Student: The target is a putative pre-16S rRNA nuclease: MPLFNMHQIRGQLGRDQRLLGLDPGQKTIGLALSDVSLMLASPYGALRRGKLSVVAAEIRRIAAREGVGGLVSGLPLSMDGSFGPAAQAARDWMISLSEQVGLPAAMWDERLSSSAVNRMLIQDADMTRQRRAELVDKLAASYMLQGALDATAE

The starting design is a 64-residue minibinder: PVRAFQVFLHQLVEEGDDPDYAYEFAQELAVEFLRENGYEGDRRVRAALARTLRQLAELAERRR

Predicted starting complex, target first:
């Protein structure tokens, strides 16, 4: 199943369906859920990052419970906009996940949201700021999804 | 992108274990947001964020 852009995936949702935002980290996948009007994203929780088939099964359960009709994940482009190895791996993973879950998926360029938060996180090597990074990590999927919803609203 | 940032700040203070610390962080992020996006001279954006930060100060106070 090919990946869609945000406008395409919004157009494929049923009236009562939501989007599930994903922020894959090294150990966990952050989750966010939209409302059915596709106007607001909220933090939903997290999954352990393990076997793709296990992640897909968990997402299928969430989709059945919450009415998810599509998946959205951040696309980790380099700051100069180049499509590097991290972006290629993320795209390939989302294609495979979309196939196993059976839902359309889109990727969103995270640079199109606010760069201030991303820049602070990327440049923060100070251990005294670990508390801030943990708080932002809880909300990263929601922030990405909210940016995508706002940028593509009609 | 200002609305998405405002929602993010609200969730940051609402979800933080320490609401005073989360509010302090939100203030710093608002300053950086204005700078990184070139809004430092934009009175409408500055006013919108000021209103948001006042609302978040009240939220943090209620959560104490």
């Amino acid at each position: 199943m090919p990946l869609f852009n945000m406008h395409q995936i919004r157009g494929q949702l049923g009236r009562d369906q939501r989007l599930l935002g994903l922020d894959p980290g090294q150990k966990t996948i952050g989750l966010a859920l939209s409302d059915v009007s596709l106007m607001l994203a909220s933090p939903y929780g997290a999954l352990r990052r393990g076997k793709l088939s296990v992640v897909a099964a968990e997402i299928r359960r969430i989709a059945a419970r919450e009415g998810v009709g599509g998946l959205v994940s951040g696309l980790p482009l380099s700051m100069d906009g180049s499509f590097g190895p991290a972006a290629q791996a993320a795209r390939d993973w989302m294609i495979s996940l979309s196939e196993q879950v059976g839902l359309p998926a889109a990727m969103w360029d995270e640079r199109l949201s606010s760069s201030a938060v991303n820049r602070m996180l990327i440049q923060d090597a100070d251990m005294t700021r670990q508390r801030r990074a943990e708080l932002v990590d809880k909300l990263a999927a929601s922030y990405m999804l909210q940016g995508a919803l706002d940028a593509t609203a009609e | 992108p200002v609305r998405a940032f405002q929602v993010f700040l609200h969730q940051l203070v609402e979800e933080g274990d320490d609401p005073d610390y989360a509010y302090e962080f939100a203030q710093e992020l608002a300053v950086e947001f204005l700078r990184e996006n070139g809004y430092e001279g934009d009175r409408r954006v500055r006013a919108a964020l000021a209103r948001t930060l006042r609302q978040l100060a009240e939220l943090a106070e209620r959560r104490r």

How does it sit on the target?

Tutor: The calculation finds no reliable placement for this helical binder. All structures here are modelled, and effects on binding are predicted from those models rather than measured.

Student: Round 1 changes the binder's Phe8 to His, Glu28 to Ser and Glu32 to Lys. What happens?

Tutor: The set is disfavored by the calculation. It makes helix 1 more polar and removes two acids from helix 2, but neither design docks clearly enough for contacts to explain the result. The start remains the parent, the best design so far.

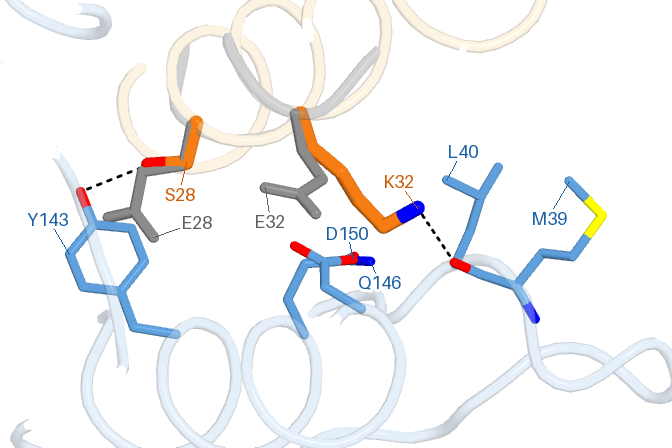
Glu32 to Lys and Glu28 to Ser near target Met39, Leu40 and Asp150, with the parent overlaid on the new pose, old side chains gray, new ones orange and target residues blue. These views use one predicted model apiece and draw its polar contacts as dashes; the discussion ignores those that don't recur across predictions.

Student: And Arg3 to Lys in round 2?

Tutor: It is predicted to destabilize the complex. This helix 1 position keeps its positive charge but loses arginine's broad hydrogen-bonding group. With both placements uncertain, the cause is unclear.

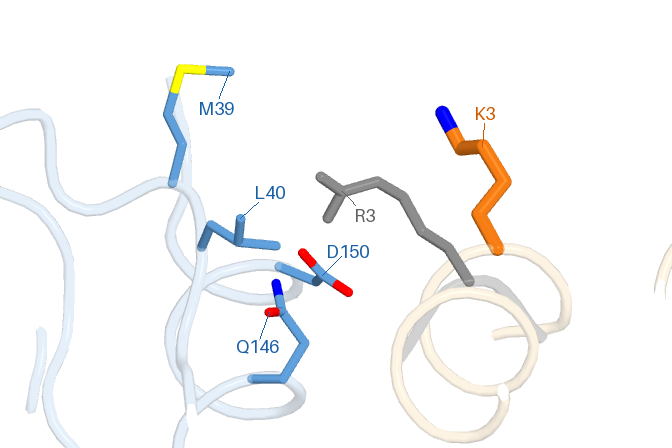
Arg3 to Lys, with target Met39, Leu40, Gln146 and Asp150.

Student: Round 3 combines Phe5 to Trp, Gln11 to Arg, Tyr21 to Leu and Asn37 to Asp.

Tutor: The calculation disfavors them. Size and charge change across the first two helices, and there are still no dependable contacts to interpret.

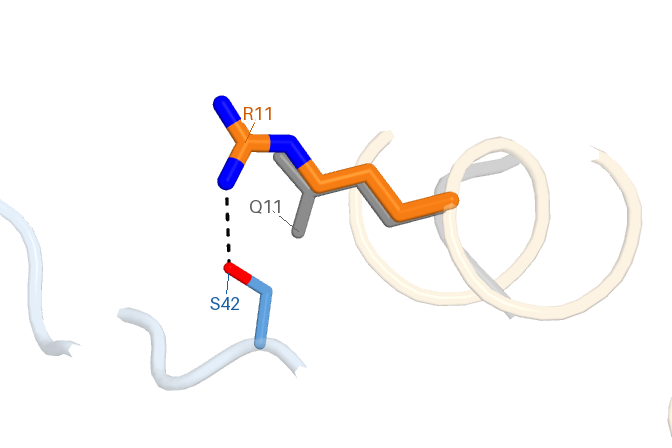
Gln11 to Arg near target Ser42, with the parent overlaid on the new pose.

Student: What about round 4, with Asp18 to Gln, Phe25 to Asn and Glu32 to Leu?

Tutor: These are predicted to destabilize the complex. A loop loses a charge and helix 2 loses a ring and an acid, while the binder's position stays unresolved.

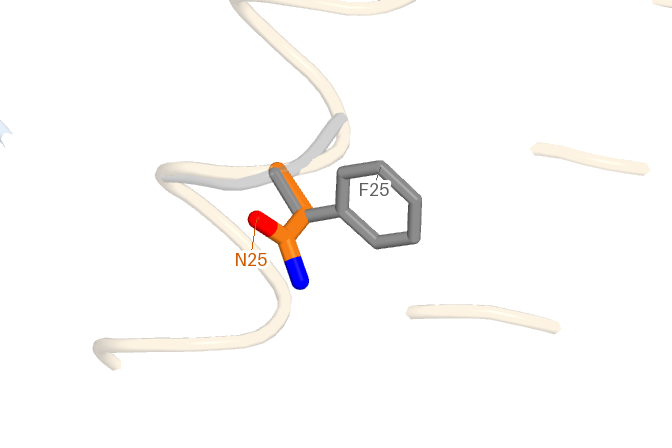
Phe25 to Asn, with the parent overlaid on the new pose and no target residue near enough to draw.

Student: Round 5 takes Arg3 to Ala, Phe5 to Leu, Phe25 to Leu and Glu32 to Tyr.

Tutor: That combination is also disfavored, again without a trustworthy interface to show why. The start is still the parent.

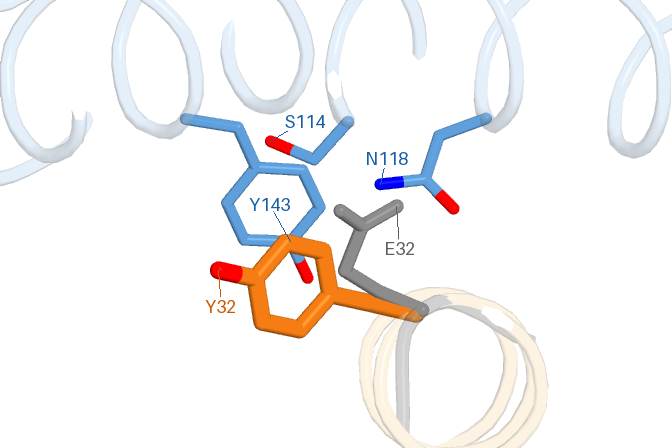
Glu32 to Tyr near target Ser114, Asn118 and Tyr143, with the parent overlaid on the new pose.

Student: What does Glu15 to Tyr do in round 6?

Tutor: It is predicted to stabilize the complex greatly, and is carried forward. The binder now has a defined pose. Tyr15, on helix 1, rests against target Pro43 and Leu139 and makes a hydrogen bond, involving backbone, with target Lys138. An aromatic ring probably suits this nonpolar patch better than a carboxylate, which is costly to take out of water.

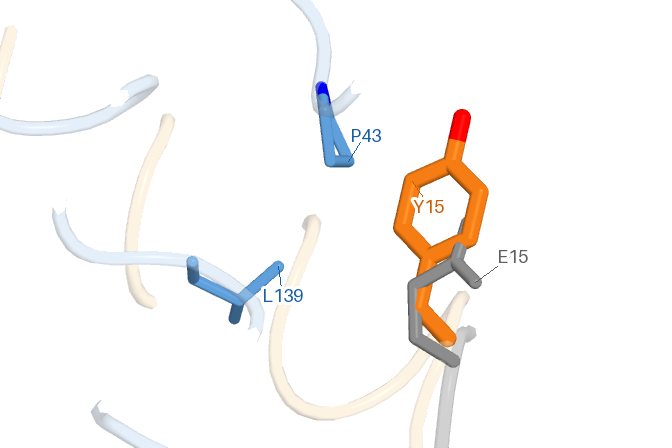
Glu15 to Tyr, with target Pro43 and Leu139.

Student: Round 7 brings Arg3 to Val, Tyr21 to Asp and Glu28 to Phe.

Tutor: The calculation strongly disfavors them, and the pose becomes uncertain. In the parent, Arg3 forms a salt bridge with target Asp150 and hydrogen-bonds to the backbone of target Met39. Tyr21 lies against target Arg131, Arg132 and Leu135, while Glu28 pairs with that same Arg132. Losing two salt bridges could be responsible, though no mutation is isolated.

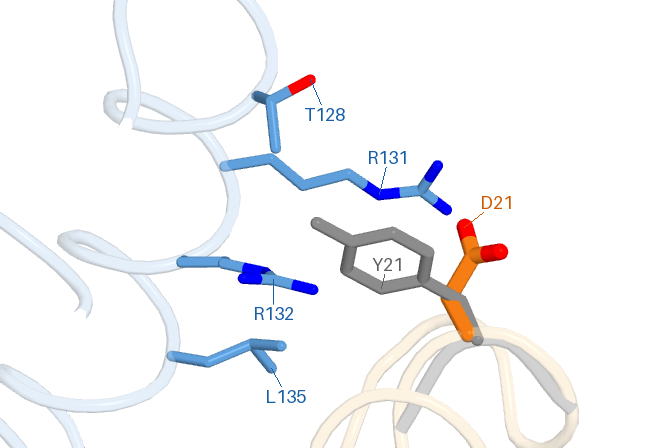
Tyr21 to Asp near target Arg131, Arg132 and Leu135, with the variant overlaid on the parent's pose.

Student: How does Glu28 to Thr fare in round 8?

Tutor: It is predicted to destabilize the complex. Glu28 reaches from helix 2 to touch target Met120 and pair with target Arg132, whereas the short, neutral threonine only grazes that arginine. Binder Leu29 also loses contact with target Val117. Length and negative charge both seem useful here.

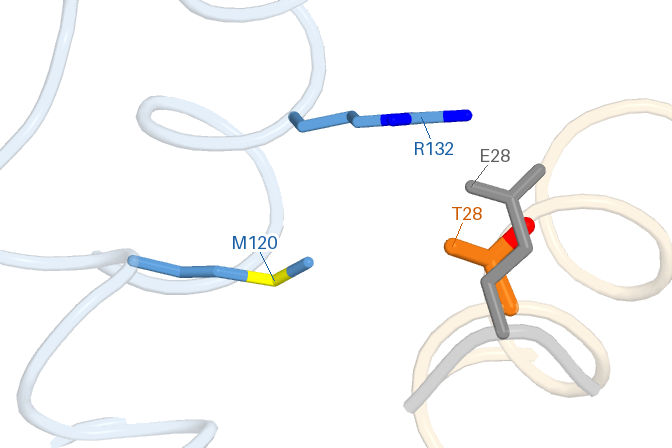
Glu28 to Thr, with target Met120 and Arg132.

Student: Round 9 has Tyr15 to Arg, Leu29 to Phe and Glu32 to Asp.

Tutor: A large destabilization is predicted, with no clear docking left. Arginine returns a charge to the patch Tyr15 covers. Phenylalanine may crowd Leu29's place against target Val117 and Met120, and aspartate may be too short to keep Glu32's salt bridge with target Arg119. Any of these could contribute.

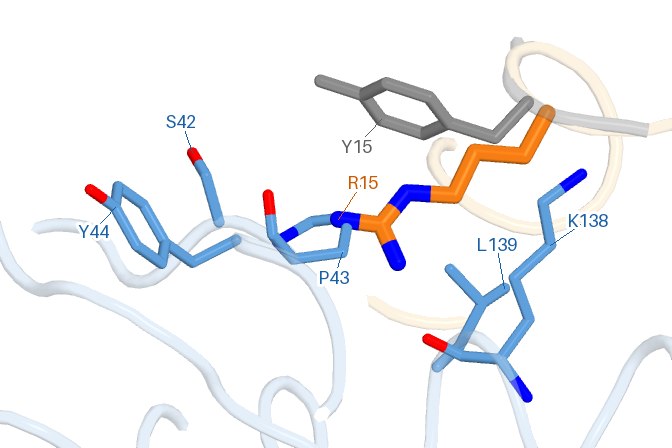
Tyr15 to Arg near target Pro43, Lys138 and Leu139, with the variant overlaid on the parent's pose.

Student: And round 10, with Gly16 to Ala, Tyr21 to Asp and Glu32 to Ala?

Tutor: The trio is strongly favored by the calculation and gives the new parent. Asp21 trades tyrosine's packing and hydrogen bond to target Arg132 for a salt bridge with that residue. Ala32 still touches target Met120 but gives up target Ala116 and Arg119. In the binder's loop, Ala16 brushes target Leu135, as glycine does. The gain might come from the new charge pair or a stiffer loop. Asp21 also appears in round 7, so it does not ensure a gain.

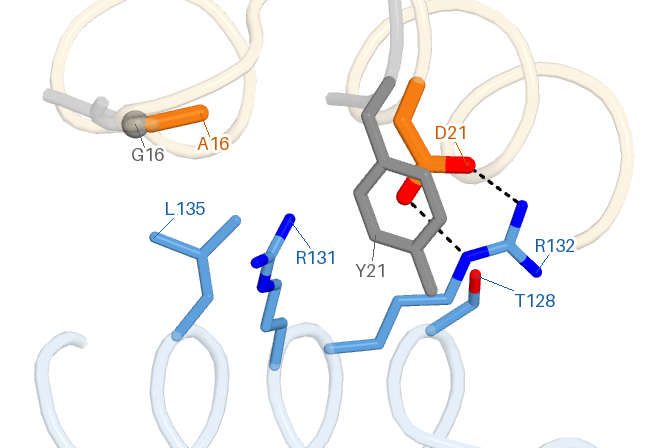
Tyr21 to Asp and Gly16 to Ala, with target Thr128, Arg131, Arg132 and Leu135.

Student: Round 11 changes Ala4 to Ser, Val7 to Glu and Asp21 to Thr.

Tutor: They are predicted to destabilize the complex greatly, leaving its arrangement in doubt. In the parent, Ala4 nestles against target Tyr143 and Gln146, and Val7 against target Leu40 and Gln146. Polar replacements may be poorly accommodated there, and threonine cannot keep Asp21's salt bridge.

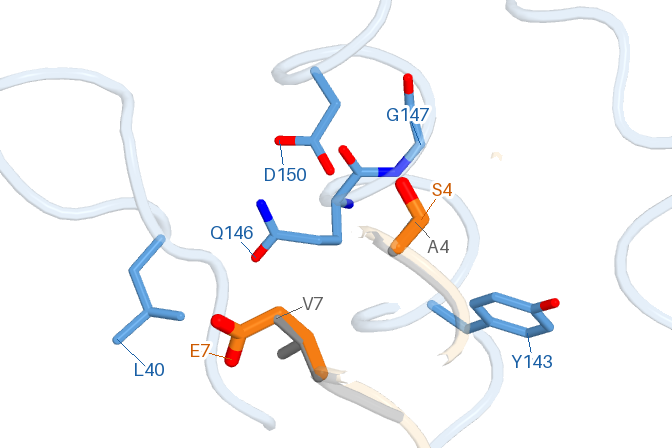
Ala4 to Ser and Val7 to Glu near target Leu40, Tyr143 and Gln146, with the variant overlaid on the parent's pose.

Student: What about His10 to Arg in round 12?

Tutor: Predicted stability is essentially unchanged, so the parent stays. Neither side chain holds a lasting contact with the target, which may explain the indifference, although binder Ala4 loses its packing against target Tyr143.

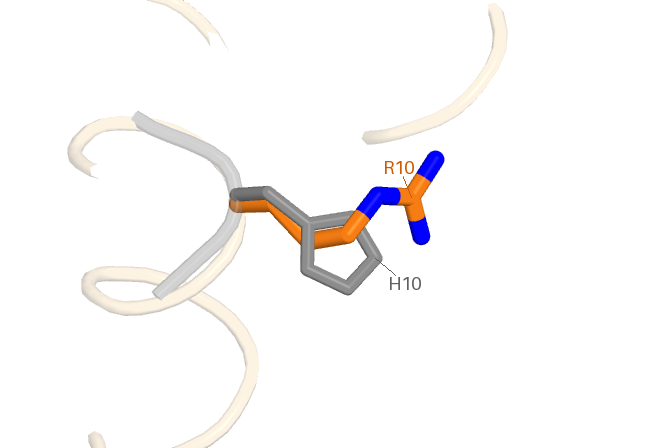
His10 to Arg, with no target residue near enough to draw.

Student: Round 13 combines Phe8 to Trp, Ala22 to Tyr and Glu28 to Ile.

Tutor: The calculation heavily disfavors this set and cannot place it reliably. Phe8 sits among target Val117, Leu139 and Tyr143, where tryptophan may be too big. Ala22 only skims target Leu135, but tyrosine needs much more room. Isoleucine also removes Glu28's salt bridge, so bulk is not the only suspect.

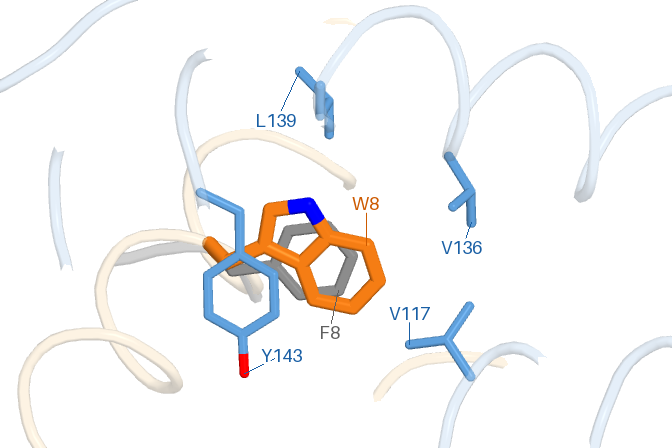
Phe8 to Trp near target Val117, Val136, Leu139 and Tyr143, with the variant overlaid on the parent's pose.

Student: Round 14 takes His10 to Arg, Val31 to Pro, Gln55 to Arg and Glu58 to Pro.

Tutor: Together they are predicted to stabilize the complex, and all four are carried forward. The contacts do not explain it: none of these positions steadily touches the target before or after, and binder Phe25 loses contact with target Leu121. Prolines usually disrupt helices, so those in helices 2 and 3 are no general recipe.

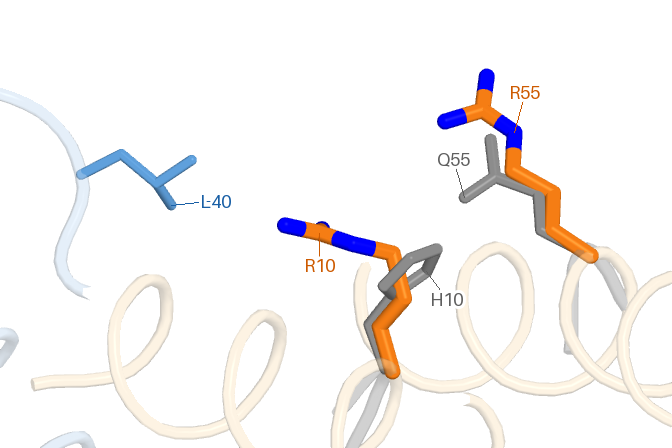
His10 to Arg and Gln55 to Arg, with target Leu40.

Student: What happens in round 15, with Val7 to Leu, Leu12 to Ile, Ala32 to Glu and Pro58 to Glu?

Tutor: They are strongly disfavored, and the docking becomes ambiguous. Both glutamates restore starting residues. The other mutations reshape Val7, beside target Leu40, and Leu12, against target Leu135 and Leu139. A close fit may be spoiled, but the four effects cannot be separated.

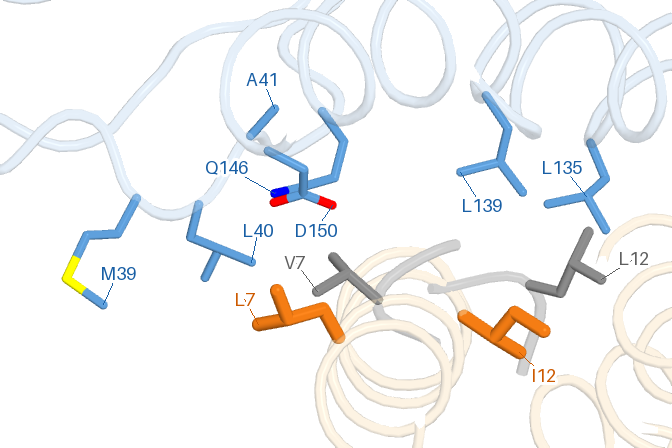
Val7 to Leu and Leu12 to Ile, with target Leu40, Leu135, Leu139 and Gln146.

Student: And Leu12 to Val in round 16?

Tutor: This mutation alone is predicted to destabilize the complex greatly, and no dependable pose remains. Valine is shorter and branches next to the backbone, so it probably reaches target Leu135 and Leu139 poorly and suits the helix less well.

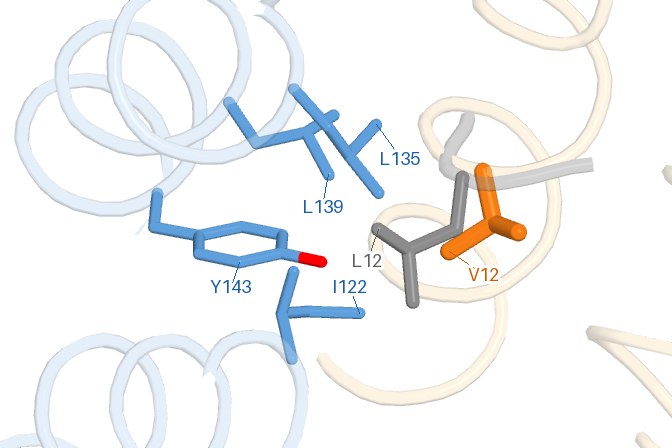
Leu12 to Val, with target Ile122, Leu135, Leu139 and Tyr143.

Student: Which design comes out best overall?

Tutor: The round 14 design, which also keeps the mutations of rounds 6 and 10. It is strongly favored over the start and has a confidently modelled interface: PVRAFQVFLRQLVEYADDPDDAYEFAQELAPAFLRENGYEGDRRVRAALARTLRRLAPLAERRR

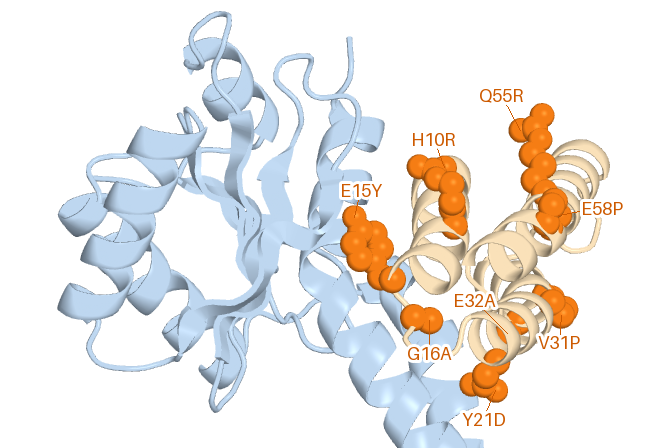
The whole final complex, with the target pale blue, the binder pale orange and side chains that differ from the start as orange spheres.

Student: So what does this target want from a binder?

Tutor: The predictions favor a nonpolar face on helix 1, with Phe8, Leu12 and Tyr15 gathered around target Leu139. Single mutations support tyrosine over glutamate at 15 and leucine over valine at 12. Compact Ala4 and Val7 extend that face, while Gln11 hydrogen-bonds to target Ser42 and the backbone of target Ala41. From helix 2, Phe25 covers target Val136, and Leu29 and Ala32 meet target Met120.

Around that core, they favor complementary charges: binder Arg3 with target Asp150, binder Asp21 and Glu28 with target Arg132, and binder Glu36 with target Arg119.

They argue against shortening Leu12 or trading Glu28 for a short, neutral residue. Less certainly, because those mutations come in groups, they discourage polar residues at binder positions 4 and 7, a larger ring at 8 or 29, and a positive charge at 15.